# Editing a nanobody against a bis(5'-nucleosyl)-tetraphosphatase

The target is the symmetrical bis(5'-nucleosyl)-tetraphosphatase from Veillonellaceae.

Target sequence: MCTQEINERIRQELQQSLSPRRYRHTLGVASAARRLALANGAAADKAETAGLLHDAAKELPLPDMQRLAVQEYGRTLPETIFRTASLLHGYAATTIARERYQIDDDDILKAIAHHTTGAAAMGLLEKIVFMADYIEENRDFEGVETLREITARSLDEGVLAGYDMTILHLLEQHKTIYAGTVTNRNAHLLQMRSQGGRD

Starting nanobody, numbered sequentially: QVQLVESGGGLVQPGGSLRLSCVASGFTVSDAGMNWFRQAPGKEREFVAGVYEVNGRTYYADSVKGRFTVSRDDAKNTVYLQMNSLKPEDTGVYYCKRVDYETGLSLWGQGTQVTVSS

Structure prediction before any mutation:
């Protein structure tokens, strides 16, 4: 089954399993990820697949997310991630991608897994899906146009701005910050400085 | 090269014991989450036990809790699975798996057969 046929099957099945609002967001992310991939020299069909599947587990109860995540990761995720649905759903969705859709491509699976938390050394597809989730066409939060403009100039600057926006939002809401978000943000910043100046 | 090699499987009677070993090459076991999975004939692969890289905490599937013990020997770069009070339901191929959730890299061993029968 070719990538286009797989993506059509995914769209049809997600339409039946996700709420209309979540499905609309999912299609927006897939479209934004494809556009970012074309602009940044990545595989557009893979970016679309990762975007379609990134929230596949989003509307499941936490225990079901945990069961899915254990299939792929065993017990290796930090307790903060494992017990927090909003952090766990990307990791849980990798099991759906692998078992239901026979997706074994590591770049696609990593992009799904890390789309909320980020990772210390994200590859191109991971950065694309991470940003597509922030900037897809249905997003209307304050600052989204600025984030779209930054990302259009530089994917790496967009990723940094995305991390910063999430951290600021959590601070303003007096919510728990997953410490890995801060670590991942700092790793990305240092990577950008290394590439820009060769240190 | 990075690899995992399981050993210690075999044929054992119900109520018996086995100790599986997973020797790692190319990385240090304490720098990665190490897990045991098993696959019974005609069934999907399932989580058995794991040890966290950071604090060495252990976790077990309900079906093996109290009977199996996972441990790590950093000096030998080896993870063990001590299986006691074995039941026919424990029959299957046992796999050691290294998982790095941050890089997305995972590595399976080739597996070792455990058969529990009279």
């Amino acid at each position: 089954m070719c990538t286009q046929e797989i993506n059509e099957r995914i769209r049809q099945e997600l339409q039946q399993s996700l709420s209309p609002r979540r499905y609309r967001h999912t299609l927006g992310v897939a479209s934004a990820a494809r556009r970012l991939a074309l602009a940044n020299g990545a595989a557009a069909d893979k970016a679309e697949t990762a975007g379609l599947l990134h929230d596949a587990a989003k509307e499941l109860p936490l225990p079901d997310m945990q069961r899915l995540a254990v299939q792929e990761y065993g017990r290796t995720l930090p307790e903060t991630i494992f017990r927090t649905a909003s952090l766990l759903h990307g990791y849980a969705a990798t099991t759906i991608a692998r078992e239901r859709y026979q997706i074994d491509d590591d770049d696609i699976l990593k992009a799904i897994a890390h789309h909320t938390t980020g990772a210390a050394a994200m590859g191109l597809l991971e950065k694309i899906v991470f940003m597509a989730d922030y900037i897809e066409e249905n997003r209307d939060f304050e600052g989204v146009e600025t984030l779209r403009e930054i990302t259009a100039r530089s994917l790496d600057e967009g990723v940094l701005a995305g991390y910063d926006m999430t951290i600021l939002h959590l601070l303003e809401q007096h919510k728990t910050i997953y410490a890995g978000t801060v670590t991942n943000r700092n790793a990305h910043l240092l990577q950008m400085r290394s590439q820009g100046g060769r240190d | 090269q990075v690899q995992l090699v399981e050993s210690g499987g075999g044929l054992v009677q119900p109520g018996g014991s086995l100790r599986l070993s997973c020797v790692a090459s190319g990385f240090t076991v304490s720098d990665a989450g190490m897990n045991w999975f098993r696959q019974a004939p005609g069934k999907e692969r399932e989580f058995v036990a794991g040890v966290y890289e950071v604090n060495g905490r252990t976790y077990y599937a309900d079906s093996v809790k109290g009977r199996f013990t996972v441990s790590r020997d950093d000096a030998k770069n080896t993870v063990y699975l001590q299986m006691n009070s074995l039941k026919p339901e424990d029959t299957g191929v046992y796999y050691c798996k290294r998982v790095d959730y941050e890089t997305g890299l995972s590595l399976w061993g080739q597996g070792t057969q455990v058969t529990v029968s009279s």

Every structure and binding outcome here is predicted, not measured.

## Round 1: Y52→N/Y59→F/Y101→H/G104→S

Are these edits a good or bad idea for binding?

Result: Bad; predicted binding drops sharply below the starting design's. No reliable pose emerges. Originally, binder Y52 and Y59 in CDR2 rest against target R75, while Y101 in CDR3 meets target Y73, L77, P78 and Y91. Altering all three tyrosines may remove too much support.

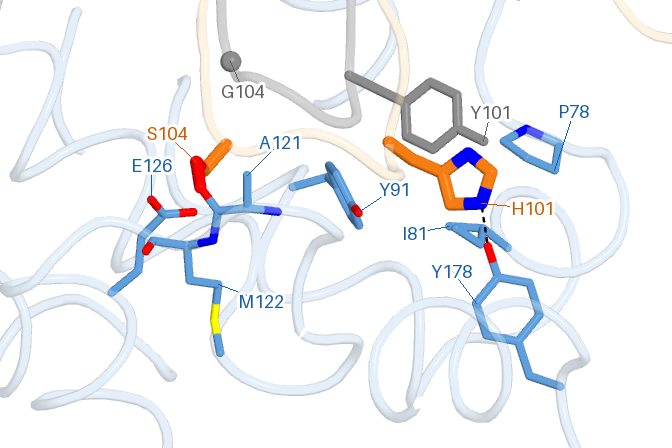
Y101→H/G104→S near target P78, I81 and Y91, with old side chains gray, new ones orange and target residues blue. Dashes in these pictures mark polar contacts in a single prediction; only those that persist from model to model count as bonds in the text.

## Round 2: Y52→K/G56→D/Y101→W/T103→L

Does this set disrupt association with the target?

Result: Yes, severely, the prediction says. The complex cannot be modelled confidently. Lysine replaces a ring lying against target R75, so charge repulsion is one possible cause.

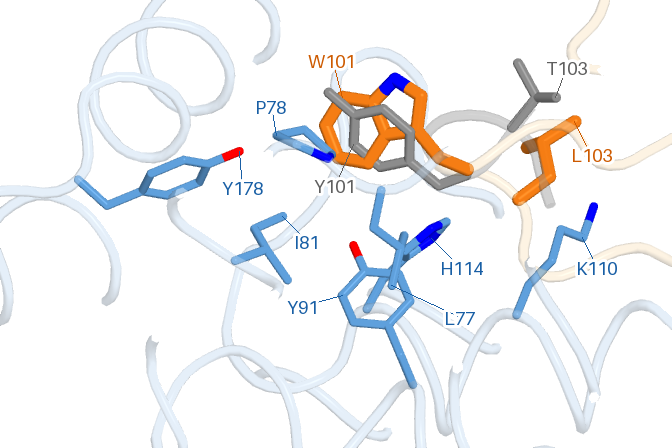
Y101→W/T103→L near target L77, P78, Y91 and K110.

## Round 3: Y59→K/V99→D/Y101→E/E102→M

How would you describe the impact on binding?

Result: Strongly negative, most likely. Binder V99 and Y101 both lie against target Y73 in the starting design. Acids probably suit that greasy surface poorly, though no trustworthy pose confirms it.

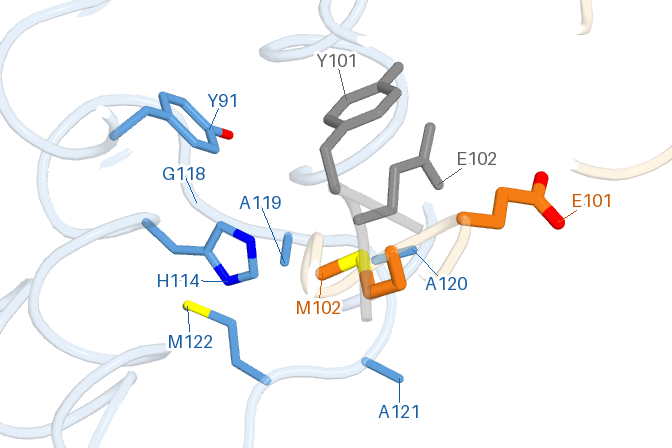
Y101→E/E102→M overlaid on the earlier pose, near target Y91, H114 and A119.

## Round 4: Y52→M/Y59→S

Keep, cut or indifferent?

Result: Cut; predicted binding worsens. Binder M52 only grazes target R75, losing tyrosine's hydrogen bond to the L77 backbone. Binder S59 still meets R75 but loses the bond to target E79. Binder N35 and F37 also leave target G74, and N35 switches its hydrogen bond from the backbone of R75 to that of Y73, suggesting a shifted fit.

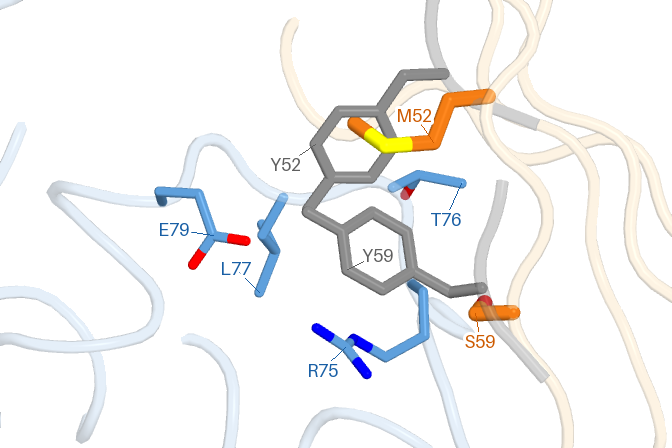
Y52→M/Y59→S beside target R75, T76, L77 and E79.

## Round 5: D31→S/V54→N/Y101→W/T103→L

Is the effect on affinity positive, negative or null?

Result: Positive, as modelled, and this becomes the running best. Binder W101 keeps tyrosine's contacts, including the backbone hydrogen bond to target H114, and adds target T76 and I81. The larger ring plausibly covers this hydrophobic patch better. Binder S31 and N54 make no lasting contact and L103 only brushes target K110, but no edit is tested alone.

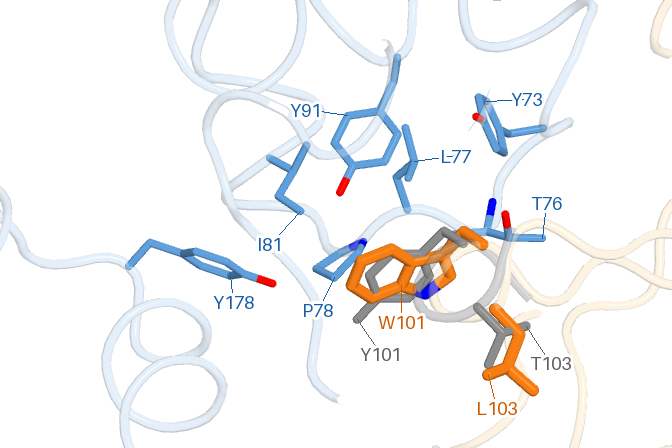
Y101→W/T103→L near target Y73, T76, I81 and Y91.

## Round 6: Y52→L/Y59→R/L103→F/G104→H

Would you expect these edits to destabilise the complex?

Result: Yes, it is predicted to be far less stable than the running best. No dependable pose remains. Arginine at binder 59 could repel target R75, and both CDR2 tyrosines' hydrogen bonds are given up.

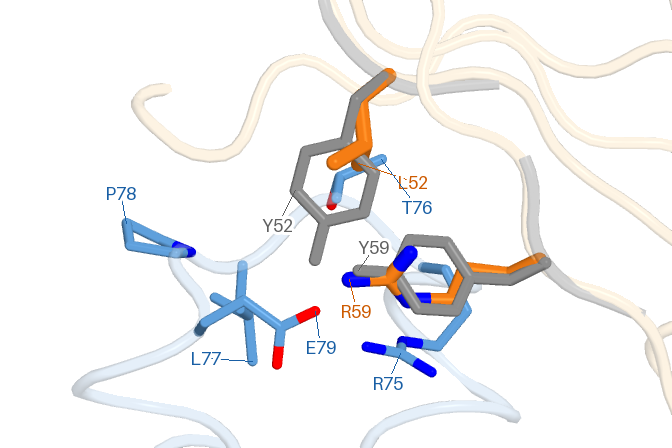
Y52→L/Y59→R overlaid on the earlier pose, beside target R75, L77 and E79.

## Round 7: Y59→G/L103→D

Good idea or bad idea?

Result: Bad; computed affinity falls steeply. The binder's placement becomes uncertain. Its L103 has little target contact to lose, so the likelier cause is stripping away the side chain that meets both target R75 and E79.

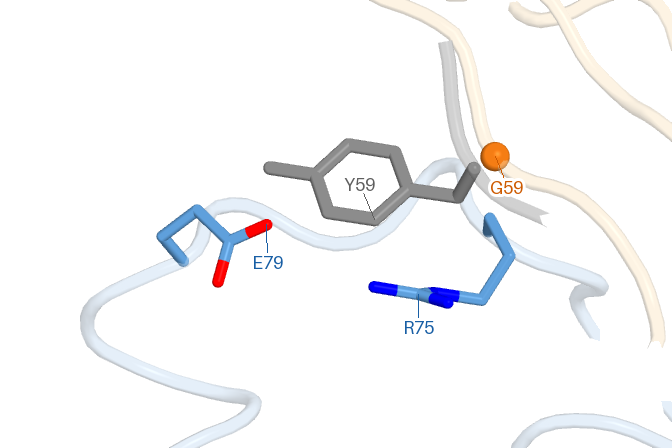
Y59→G beside target R75 and E79.

## Round 8: Y59→K/W101→L

Does this pair disrupt association?

Result: Yes, predicted association suffers greatly. No convincing pose is found. Lysine puts positive charge near target R75, and leucine probably covers less of the hydrophobic patch than tryptophan.

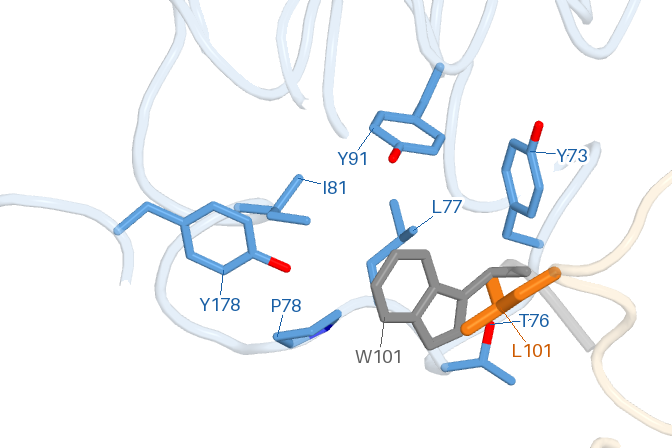
W101→L overlaid on the earlier pose, among target Y73, P78, I81 and Y91.

## Round 9: N35→I/Y52→G/R57→H/E102→Y

What impact does this set have on binding?

Result: Very negative, most likely. Binder Y102 gains hydrogen bonds to target H114, A120 and N184, and binder K97 forms a salt bridge with target E72. However, I35 in CDR1 loses asparagine's bond to the target R75 backbone, G52 and H57 lose steady contact, and Y59 no longer bonds to target E79. With R57's salt bridge to E79 gone too, the losses apparently outweigh the gains.

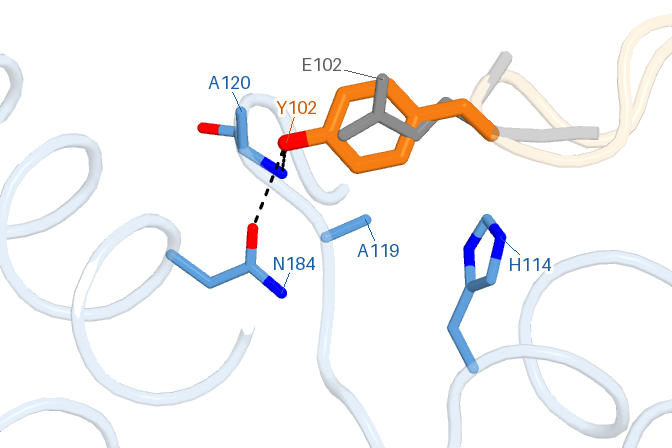
E102→Y near target H114, A119, A120 and N184.

## Round 10: N35→E/Y52→H/Y59→A/L103→I

What is your call: keep, cut or indifferent?

Result: Cut; modelled binding is far worse. The pose is unreliable. Binder N35 sits against target G74 and bonds to the R75 backbone, where a longer, charged glutamate may fit poorly. Alanine also removes Y59's ring and hydroxyl.

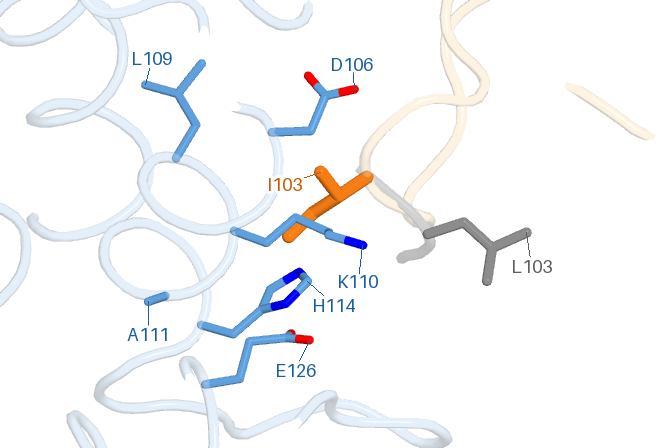
L103→I overlaid on the earlier pose, near target K110 and H114.

## Round 11: R57→K/Y59→Q/W101→L/E102→V

Is the affinity change positive, negative or null?

Result: Negative, by a large predicted margin. Lysine preserves the charge facing target E79, but two contacting aromatic rings disappear. Without a credible pose, their contributions cannot be separated.

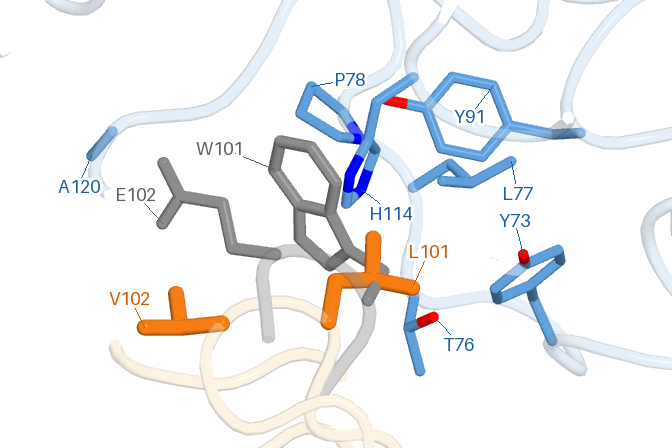
W101→L/E102→V overlaid on the earlier pose, near target Y73, Y91 and H114.

## Round 12: Y52→F/R57→L/Y59→L/L103→V

Would you expect a less stable complex?

Result: Yes, probably much less stable. No pose is well supported. None of the new CDR2 side chains can hydrogen-bond, which would leave target E79 without either binder partner.

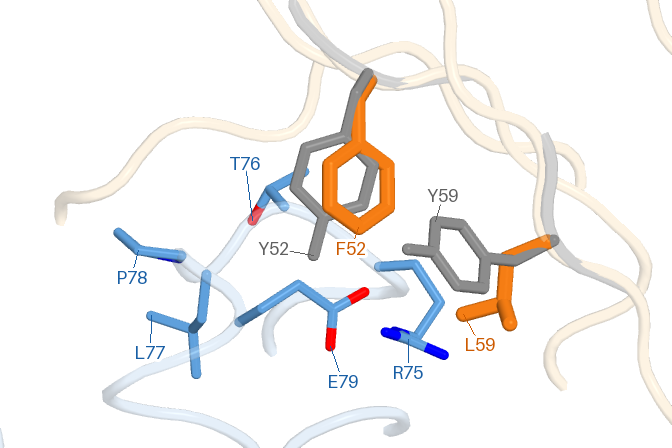
Y52→F/Y59→L overlaid on the earlier pose, beside target R75, L77 and E79.

## Round 13: G33→P/Y52→T/Y59→H/G104→Y

Are these edits a good or bad idea?

Result: Bad; predicted binding drops a long way. The binder finds no confident placement. Histidine may be too short to reach target E79 from binder 59, and replacing two glycines near the interface could strain the loops.

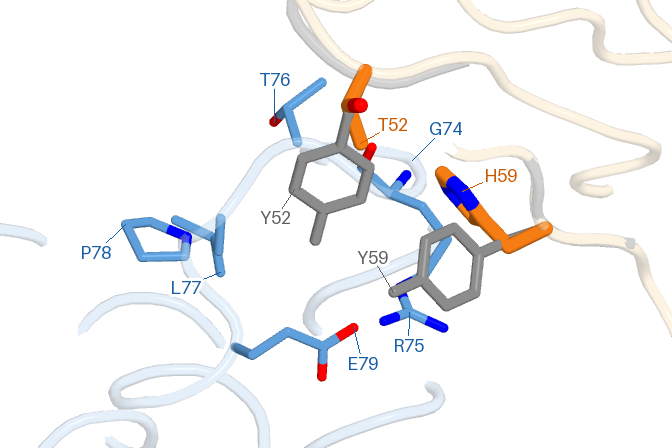
Y52→T/Y59→H overlaid on the earlier pose, beside target R75, T76 and E79.

## Round 14: Y52→D/W101→K

Is association disrupted by this pair?

Result: Yes, heavily, according to the prediction. The pose is again uncertain. Lysine trades the binder's broad ring for a flexible, charged chain, probably a poor match for target L77, P78 and I81. Aspartate may contribute too.

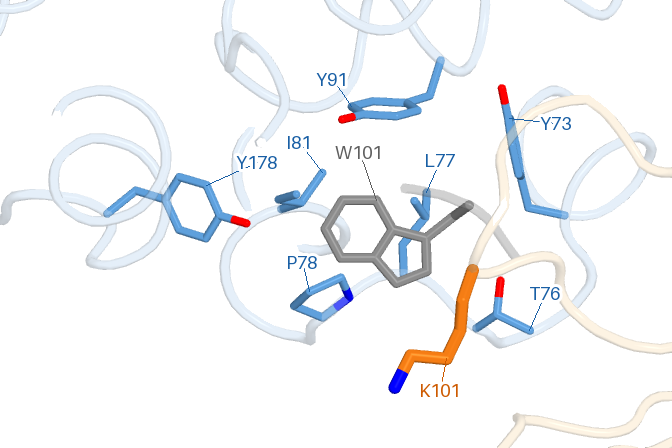
W101→K overlaid on the earlier pose, among target L77, P78, I81 and Y91.

## Round 15: Y52→P/G56→D

How would you describe the impact on binding?

Result: Positive, most likely, and both edits join the running best. Binder P52 only skims target R75 and T76, giving up tyrosine's packing and its bond to the L77 backbone. Binder D56 makes no steady contact. The contacts do not explain the gain, though proline might stiffen CDR2 in a useful shape.

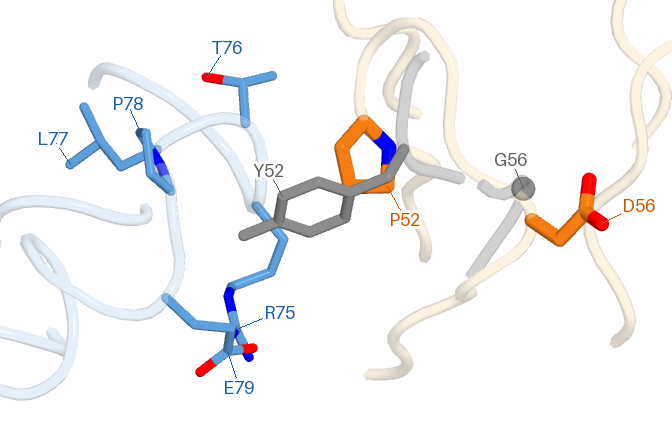
Y52→P/G56→D near target R75, T76, L77 and E79.

## What this target wants from a binder

The overall best carries D31→S/Y52→P/V54→N/G56→D/Y101→W/T103→L. It is predicted to bind far better than the starting design, with a confidently modelled interface.

Final sequence: QVQLVESGGGLVQPGGSLRLSCVASGFTVSSAGMNWFRQAPGKEREFVAGVPENNDRTYYADSVKGRFTVSRDDAKNTVYLQMNSLKPEDTGVYYCKRVDWELGLSLWGQGTQVTVSS

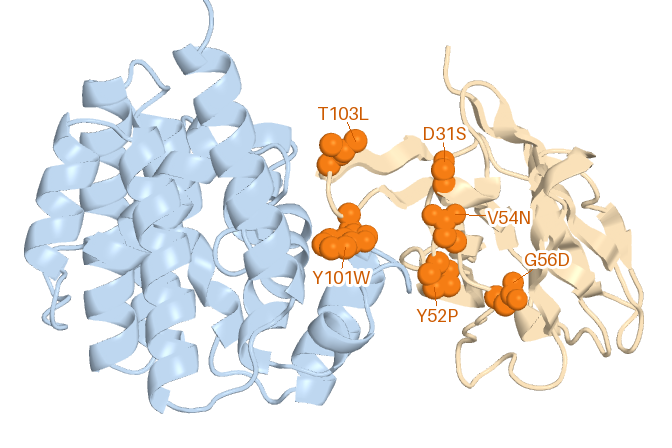
The final complex, with the target pale blue, the binder pale orange and changed side chains as orange spheres.

The predictions favor a large aromatic at binder 101, preferably tryptophan, over target Y73, L77, P78, I81 and Y91, with small, hydrophobic V99 alongside. They also favor keeping binder Y59 against target R75, with its hydroxyl and the positive R57 both engaging target E79. Every variant replacing Y59 fares worse, although always with other edits present.

Binder N35 and K97 supply hydrogen bonds to the target backbone, while framework F37 and F47 provide aromatic packing around target G74. Binder 52 needs no ring, but proline is its only replacement found in an improved design.

The predictions argue against charged or smaller residues at binder 101, and against sacrificing the contacts with target R75 and E79 for new ones elsewhere.